Nanobody variants against an HPr family protein from Polycladospora coralii

The nanobody covered a patch of helices and adjoining loops on its target, the HPr family phosphocarrier protein of Polycladospora coralii, where acidic side chains lay beside aromatic ones. Nothing was measured: every structure and outcome below came from computational prediction.

Target sequence: MFIEYPLTLPQGYTRNQILNIAKSATSFPYEIYFVQNDKICNGKSFLGIVAFFLPLKAGDTLVLRFLPHTDQEEINFLKENLFSSTPQSELDHFEQEGLKKTMHAWQHAEETWTPHVRLTAKSFLKS

Starting nanobody: QVQLVESGGGVVQPGRSLRLSCAASGSISNIYIMGWYRQAPGKQRELVASILIGAGWTNYADSVKGRFTISRDNSKNTMYLQMNSLKPEDTAVYYCYAKTPIREGGRPVGSYKYWGQGTQVTVSS

Computed backbone of the complex, before any changes:
């Protein structure tokens, strides 16, 4: 049984906020999922997070999905930081590693992505 | 196994500051959360502040927000609690804690907490 926390978004996400989400999700020793309708994003996937969060806007629904043994302290870290920003200097290394992974996936597995995911990744890489 | 050693406790007047330290050693590579609990006489142990290792995100109890700051030295496996504007209500034994994942067949199924021995903080006039 997963623990689910549904919410309605008050705003869309900036690039910095998306990177912050990706960094925080990888800080947990377990997977966290982000769900919208039929779309499920694994928190360990840098490109998946970018593709999932970039098109979100105010009024969209989002479900945070946690493993059943996740305690409230751990849930609160993510809930309280969904829209947090971090100085870019603290994200530079993480962003560079994520870009490297995206470039490698681009050269070998891009054809398995939907056109939307490909366009999103390309736009994010050109930033 | 993880060992945690607190320091920095003491007796201070209201309105003053203290800084607690917690040094972690042993099998520390899997620690993903560190923080502080406190326990006043006759009360249950309560969360004061915690930090998510990696992201650096923090949580605080409502009673300490704006007065206490948790931080970590990236190079030393040492966590700090800066306690400003101390009140008599902050009098307690403060315990450092750390979380590591519990795994079965490589799958995370829970977390284990390690505790320090505690350091006394007394705020009195």
């Amino acid at each position: 049984m997963f623990i689910e926390y549904p919410l309605t978004l008050p705003q869309g996400y900036t690039r910095n906020q998306i990177l912050n989400i990706a960094k925080s999700a990888t800080s947990f020793p377990y997977e966290i999922y982000f769900v919208q309708n039929d779309k499920i994003c694994n928190g360990k996937s840098f490109l998946g997070i970018v593709a999932f969060f970039l098109p979100l806007k105010a009024g969209d629904t989002l479900v945070l999905r946690f493993l059943p043994h996740t305690d409230q302290e751990e849930i609160n870290f993510l809930k309280e930081n969904l829209f947090s920003s971090t100085p870019q200097s603290e994200l530079d290394h993480f962003e560079q590693e994520g870009l490297k992974k995206t470039m490698h996936a681009w050269q070998h597995a891009e054809e398995t992505w939907t056109p939307h995911v490909r366009l999103t990744a390309k736009s994010f890489l050109k930033s | 196994q993880v060992q945690l050693v607190e320091s920095g406790g003491g007796v201070v007047q209201p309105g003053r500051s203290l800084r607690l330290s917690c040094a972690a050693s042993g099998s520390i590579s899997n620690i993903y959360i560190m923080g502080w609990y406190r326990q006043a006489p006759g009360k249950q142990r309560e969360l004061v502040a915690s930090i998510l290792i990696g992201a650096g995100w923090t949580n605080y109890a409502d009673s300490v927000k704006g007065r206490f700051t948790i931080s970590r030295d990236n190079s030393k496996n040492t966590m700090y609690l800066q306690m400003n504007s101390l009140k008599p209500e902050d009098t307690a034994v403060y315990y450092c804690y750390a979380k590591t994942p519990i795994r079965e067949g490589g799958r995370p199924v829970g977390s284990y907490k390690y505790w320090g021995q505690g350091t006394q903080v007394t705020v009195s006039s």

Residues were numbered sequentially along each chain, not by an antibody scheme. At the start, binder Tyr32 and Ile33 in CDR1 met target Glu74. In CDR2, binder Leu52, Trp57 and Asn59 gathered around target Phe77, and Ser50 hydrogen-bonded to target Glu73. In CDR3, binder Tyr97 also bonded to Glu73, Lys99 formed salt bridges with target Asp71, Glu73 and Glu74, and Pro101 and Pro108 lay against target Pro29 and Tyr30, respectively. Each mutant was compared with the parent, the best design up to that point.

1. The model suggested that p.Leu52Phe (CDR2) with p.Gly110Ser (CDR3) left affinity far lower than before. Phe52 kept target Phe28 and Phe77 but traded Ser27 for Pro29, and Ser110 made a backbone hydrogen bond with target Tyr30. Binder Ala55 lost target Ser24 and Ser27, so the larger ring may have displaced CDR2, though neither swap was isolated.

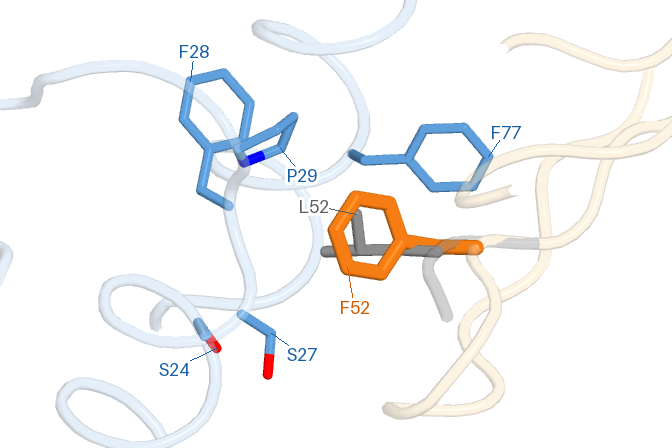
Swap p.Leu52Phe with target Ser24, Ser27, Phe28, Pro29 and Phe77; close-ups show the old side chain gray, the new one orange and target residues blue. Only one of the repeated predictions is pictured each time, with dashes for its possible hydrogen bonds; the text counts only contacts that most of the models share.

2. With p.Tyr32Arg in CDR1, the predicted result was an improvement in binding. Arginine kept tyrosine's contacts with target Pro29 and Glu74 but turned the hydrogen bond to Glu74 into a salt bridge. Positive charge probably suited this acidic patch, outweighing binder Leu52's loss of target Ser27 and Phe28. This mutant became the parent.

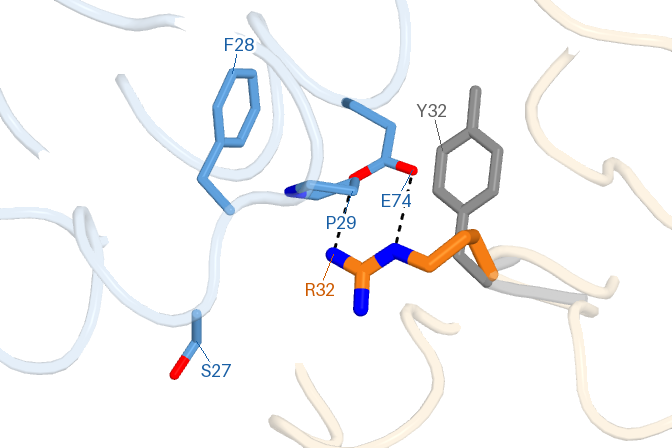
Swap p.Tyr32Arg near target Ser27, Phe28, Pro29 and Glu74, with the old binder overlaid on the new pose.

3. Relative to the parent, p.Gly110Lys in CDR3 made the modelled interaction much weaker. Glycine's backbone had hydrogen-bonded to target Tyr30, whereas lysine found no lasting partner. Binder Ser50 also lost its bond to target Glu73, and Pro108 left target Pro29, hinting that this loop did not readily accommodate the swap.

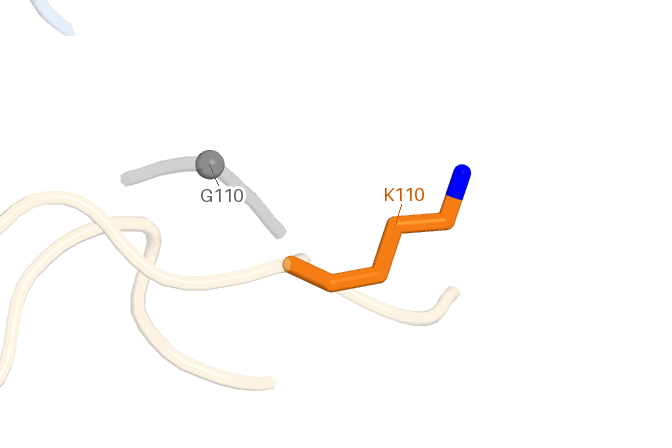
Swap p.Gly110Lys, with the old binder overlaid on the new pose and no target residue near enough to draw.

4. Together, p.Ile33Thr (CDR1) and p.Tyr97Asn (CDR3) rendered the binder far less sticky in the prediction. Ile33 had touched target Glu73, Glu74 and Phe77, and Tyr97 had hydrogen-bonded to Glu73. The mutant could not be placed reliably, so any role for its smaller, more polar side chains remained conjecture.

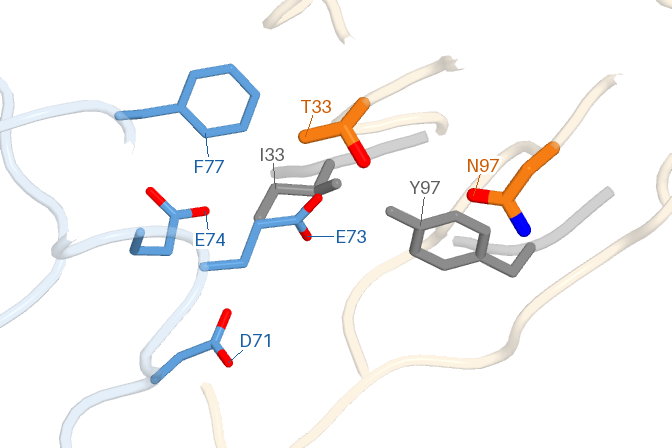
Swaps p.Ile33Thr and p.Tyr97Asn with target Asp71, Glu73, Glu74 and Phe77.

5. When introduced into CDR3, p.Ser111Leu severely impaired predicted binding. Leucine still touched target Asp71 but could not make serine's hydrogen bond, and binder Lys99 fitted less closely against Asp71. A bulky hydrophobic group probably crowded this charged spot.

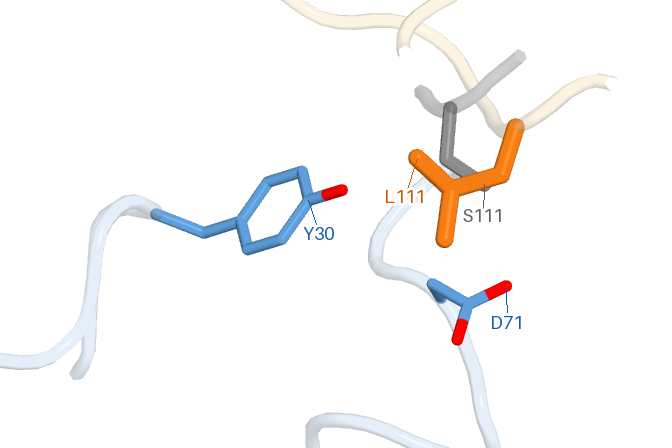
Swap p.Ser111Leu with target Tyr30 and Asp71.

6. With p.Arg32Tyr (CDR1) and p.Leu52Tyr (CDR2), the binder's computed hold loosened sharply. The salt bridge to target Glu74 reverted to a hydrogen bond, while Tyr52 reached target Pro29 as well as Phe77. Undoing the earlier gain presumably cost something, and the aromatic ring may have added to the loss.

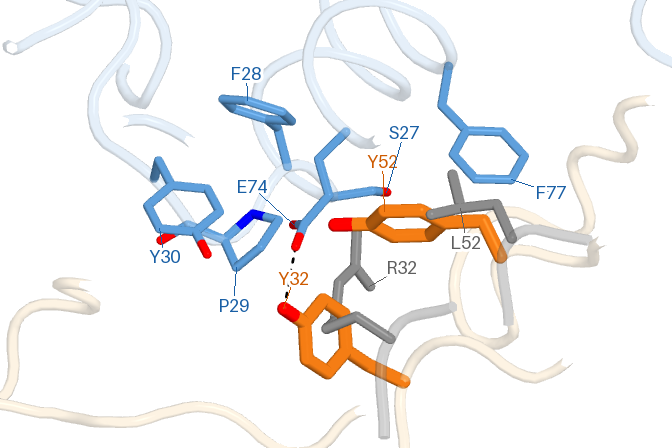
Swaps p.Arg32Tyr and p.Leu52Tyr with target Ser27, Phe28, Pro29, Tyr30, Glu74 and Phe77.

7. The model indicated that p.Arg32His (CDR1) with p.Lys99Arg (CDR3) lowered affinity greatly. The original pair had bridged target Asp71, Glu73 and Glu74; the mutant had no trustworthy placement. Histidine is shorter and mostly uncharged, and arginine is bulkier than lysine, so either could have disturbed that network.

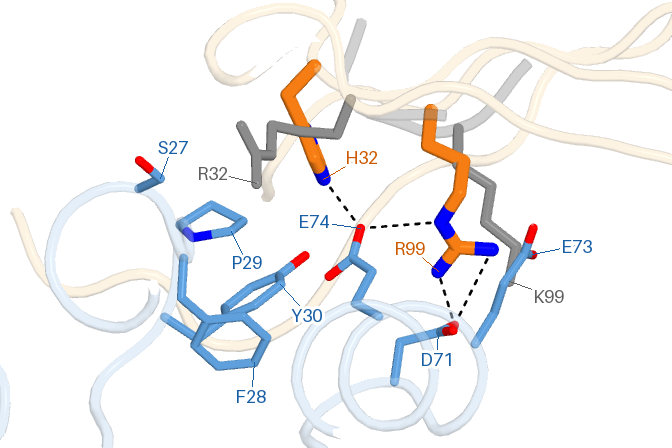
Swaps p.Arg32His and p.Lys99Arg with target Ser27, Phe28, Pro29, Tyr30, Asp71, Glu73 and Glu74.

8. For a binder carrying p.Arg107Ser in CDR3, the forecast was essentially no change in binding. Arginine had only grazed target Glu31, and serine made no persistent contact, so this peripheral charge apparently contributed little. The parent was kept.

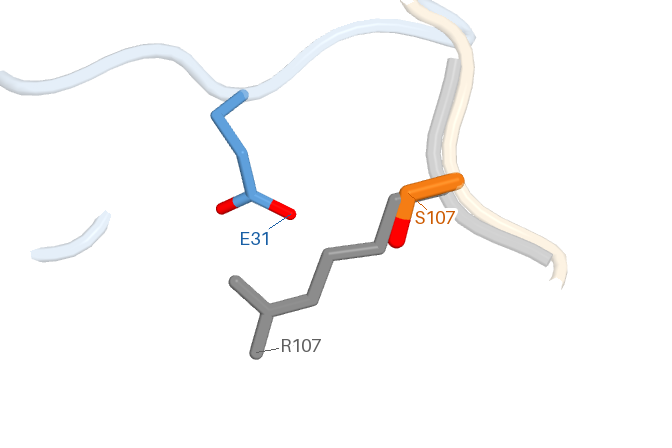
Swap p.Arg107Ser with target Glu31.

9. Compared with the parent, p.Ser50Ile in CDR2 made the predicted interaction weaker. Isoleucine gained contact with target Phe77 but gave up the hydrogen bond to Glu73, which also lost its packing against binder Tyr97. A small hydroxyl seemed to suit this carboxylate better than extra hydrophobic surface.

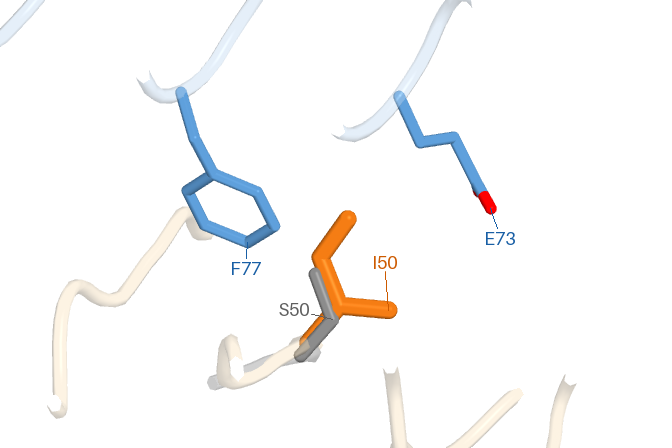
Swap p.Ser50Ile with target Glu73 and Phe77.

10. In the model, p.Ile33Val (CDR1) and p.Ser50Ala (CDR2) made the binder much less sticky. Valine retained target Phe77 but no longer reached Glu73 or Glu74, and alanine could not hydrogen-bond to Glu73. Both trims removed contacts with the same helix, and their shares of the loss were not separable.

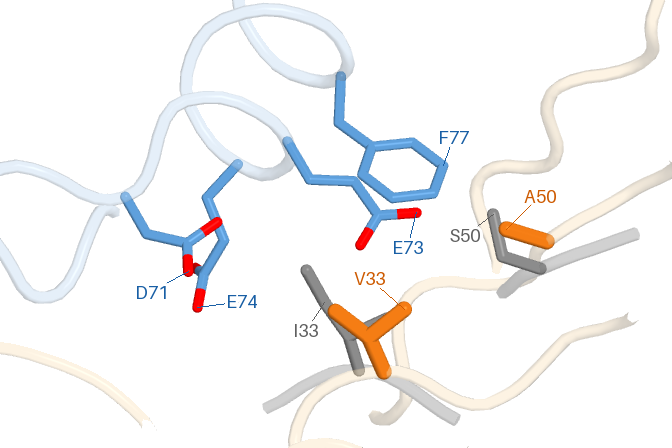
Swaps p.Ile33Val and p.Ser50Ala with target Asp71, Glu73, Glu74 and Phe77.

11. Placed in CDR1, p.Arg32Val was predicted to impair binding. Valine lost target Pro29 and the salt bridge to Glu74, which it merely brushed. This single swap supported the inference that length and positive charge mattered here.

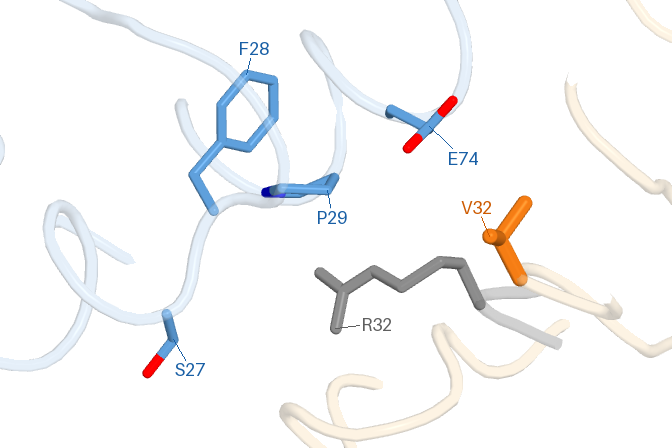
Swap p.Arg32Val with target Ser27, Phe28, Pro29 and Glu74.

12. With p.Pro101Trp in CDR3, the modelled grip loosened. Proline had only skimmed target Tyr30; tryptophan hydrogen-bonded to it and lay against Glu74. However, the binder shifted, and its Gly110 and Ser111 lost their bonds to target Tyr30 and Asp71, respectively. The large ring apparently made new contacts at the expense of existing ones.

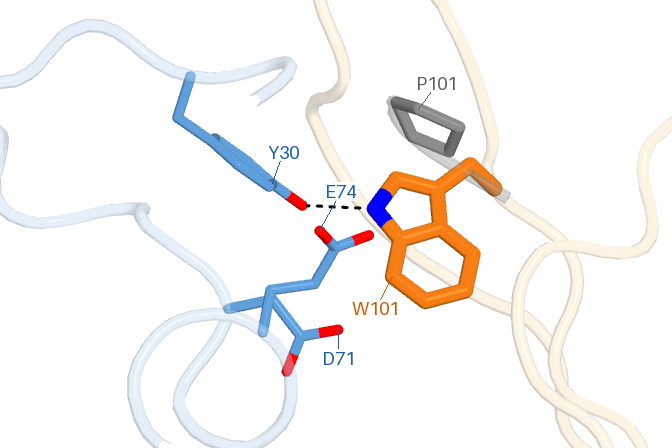
Swap p.Pro101Trp with target Tyr30, Asp71 and Glu74.

13. The calculation suggested that p.Arg32Asp (CDR1) with p.Leu52Ile (CDR2) left affinity far below the parent's. No dependable arrangement emerged to compare with the old contacts to target Pro29, Glu74 and Phe77. Repulsion between binder Asp32 and target Glu74 was plausible, but the second swap could also have contributed.

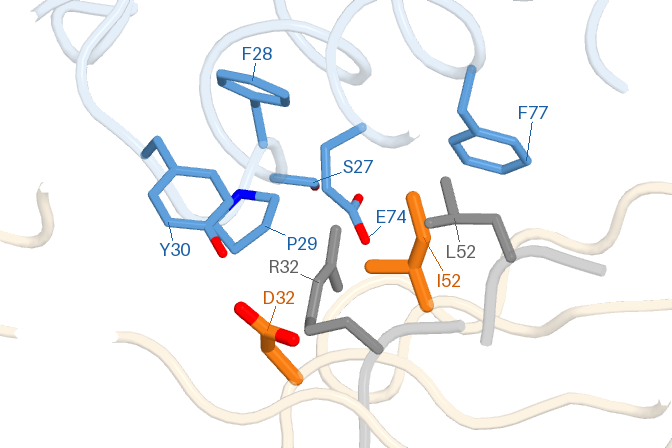
Swaps p.Arg32Asp and p.Leu52Ile with target Ser27, Phe28, Pro29, Tyr30, Glu74 and Phe77.

14. The expected result of p.Leu52Ile (CDR2) with p.Arg107Gly (CDR3) was a loss of binding. Isoleucine still met target Phe77, glycine dropped only a glancing contact with target Glu31, and binder Gly110 gained a backbone bond to target His69. These contacts did not explain the decline.

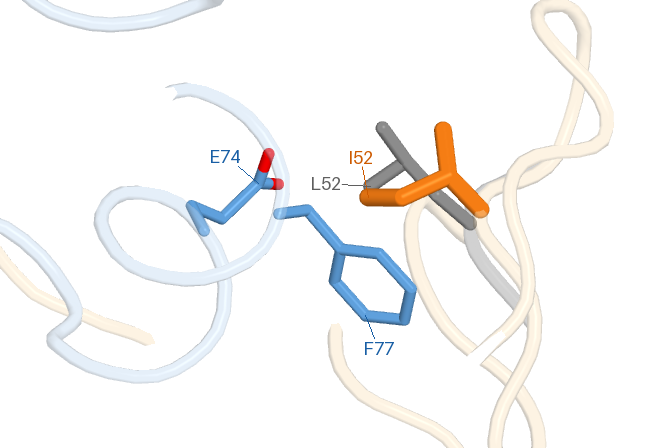
Swap p.Leu52Ile with target Glu74 and Phe77.

15. Relative to the parent, p.Pro108Asn with p.Gly110Lys, both in CDR3, made the computed interaction stronger. Asparagine kept proline's contacts with target Pro29 and Tyr30 and added a hydrogen bond to the Pro29 backbone. Lys110 gave up glycine's bond to Tyr30, only skirting it and target His69, while binder Pro101 settled against Tyr30. Since the lysine alone had fared badly, its effect seemed to depend on position 108, perhaps through loop shape; the asparagine was never tested alone. Both swaps entered the new parent.

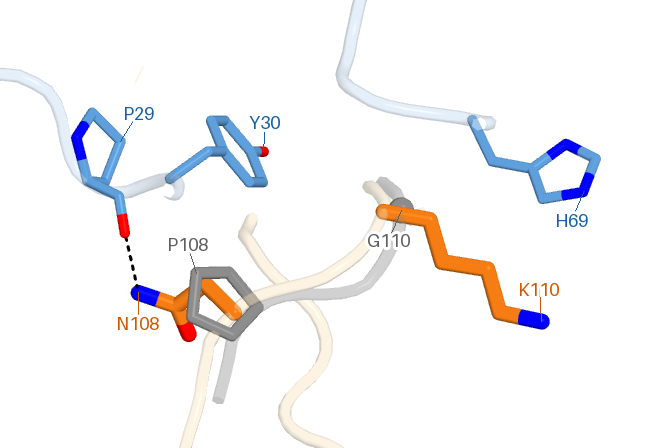
Swaps p.Pro108Asn and p.Gly110Lys with target Pro29, Tyr30 and His69.

16. In CDR3, p.Val109Ile and p.Ser111Ala left the binder about as sticky as before in the prediction. Like valine, isoleucine only grazed target Tyr30 and the Pro68 to Thr70 stretch. Alanine stayed against target Asp71 without serine's hydrogen bond, suggesting that leucine's earlier penalty owed more to bulk than to the missing hydroxyl. The parent stayed.

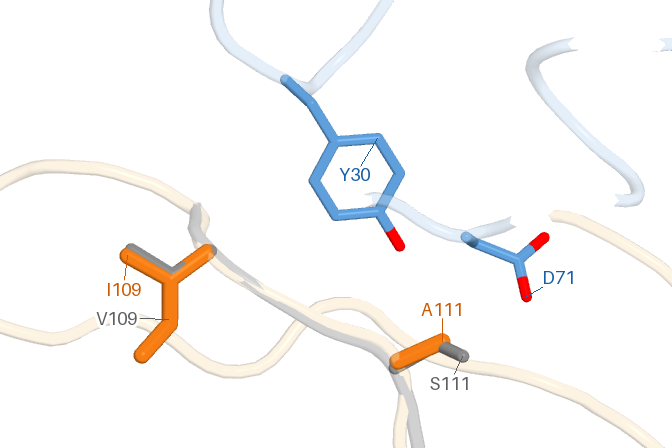
Swaps p.Val109Ile and p.Ser111Ala with target Tyr30 and Asp71.

17. Introduced together, p.Leu52Val (CDR2) and p.Asn108Val (CDR3) greatly impaired modelled binding. Val52 still touched target Phe77, and Val108 still touched target Pro29 and Tyr30, but the bond to the Pro29 backbone disappeared, as did binder Pro101's packing against Tyr30. Losing the amide may have mattered, although the shorter side chain at 52 could not be excluded.

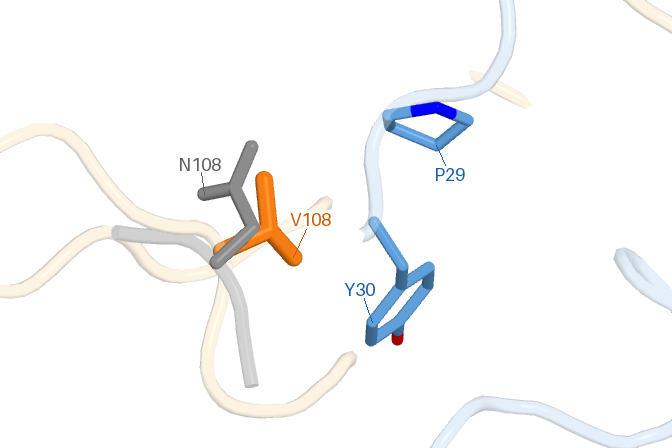
Swap p.Asn108Val with target Pro29 and Tyr30.

The best design was mutant 15, carrying p.Tyr32Arg, p.Pro108Asn and p.Gly110Lys. It was predicted to bind better than the starting nanobody, with moderate confidence in its interface.

Final nanobody: QVQLVESGGGVVQPGRSLRLSCAASGSISNIRIMGWYRQAPGKQRELVASILIGAGWTNYADSVKGRFTISRDNSKNTMYLQMNSLKPEDTAVYYCYAKTPIREGGRNVKSYKYWGQGTQVTVSS

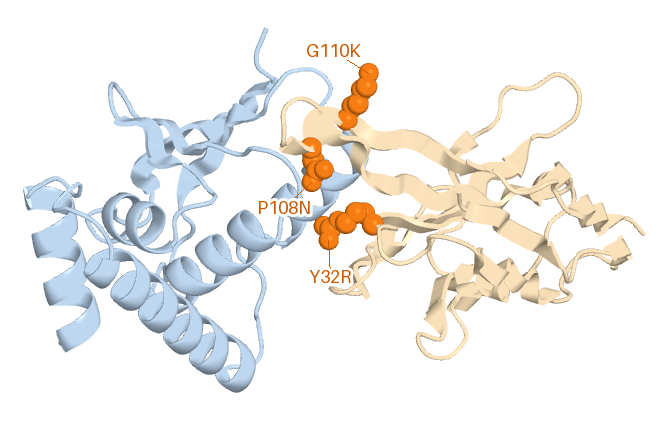
The final complex, with the target pale blue, the binder pale orange and side chains differing from the start as orange spheres.

The predictions favored a binder that met the target's acidic Asp71, Glu73 and Glu74 with long, positive side chains at 32 and 99, supported by hydroxyls from Ser50 and Tyr97. Arg32 had the clearest evidence from single swaps. Around target Phe77, they favored keeping binder Ile33 and Leu52, alongside the untested Trp57 and Asn59; every replacement at 33 or 52 lost ground, though always in company with another swap. At target Pro29 and Tyr30, they favored a compact binder Pro101 and a hydrogen-bonding Asn108 paired with Lys110.

Binder position 107 tolerated serine, and 111 appeared to need small size more than polarity. The predictions argued against short or acidic side chains at 32, a larger hydrophobic one at 50, bulk at 101 or 111, and lysine at 110 while proline remained at 108.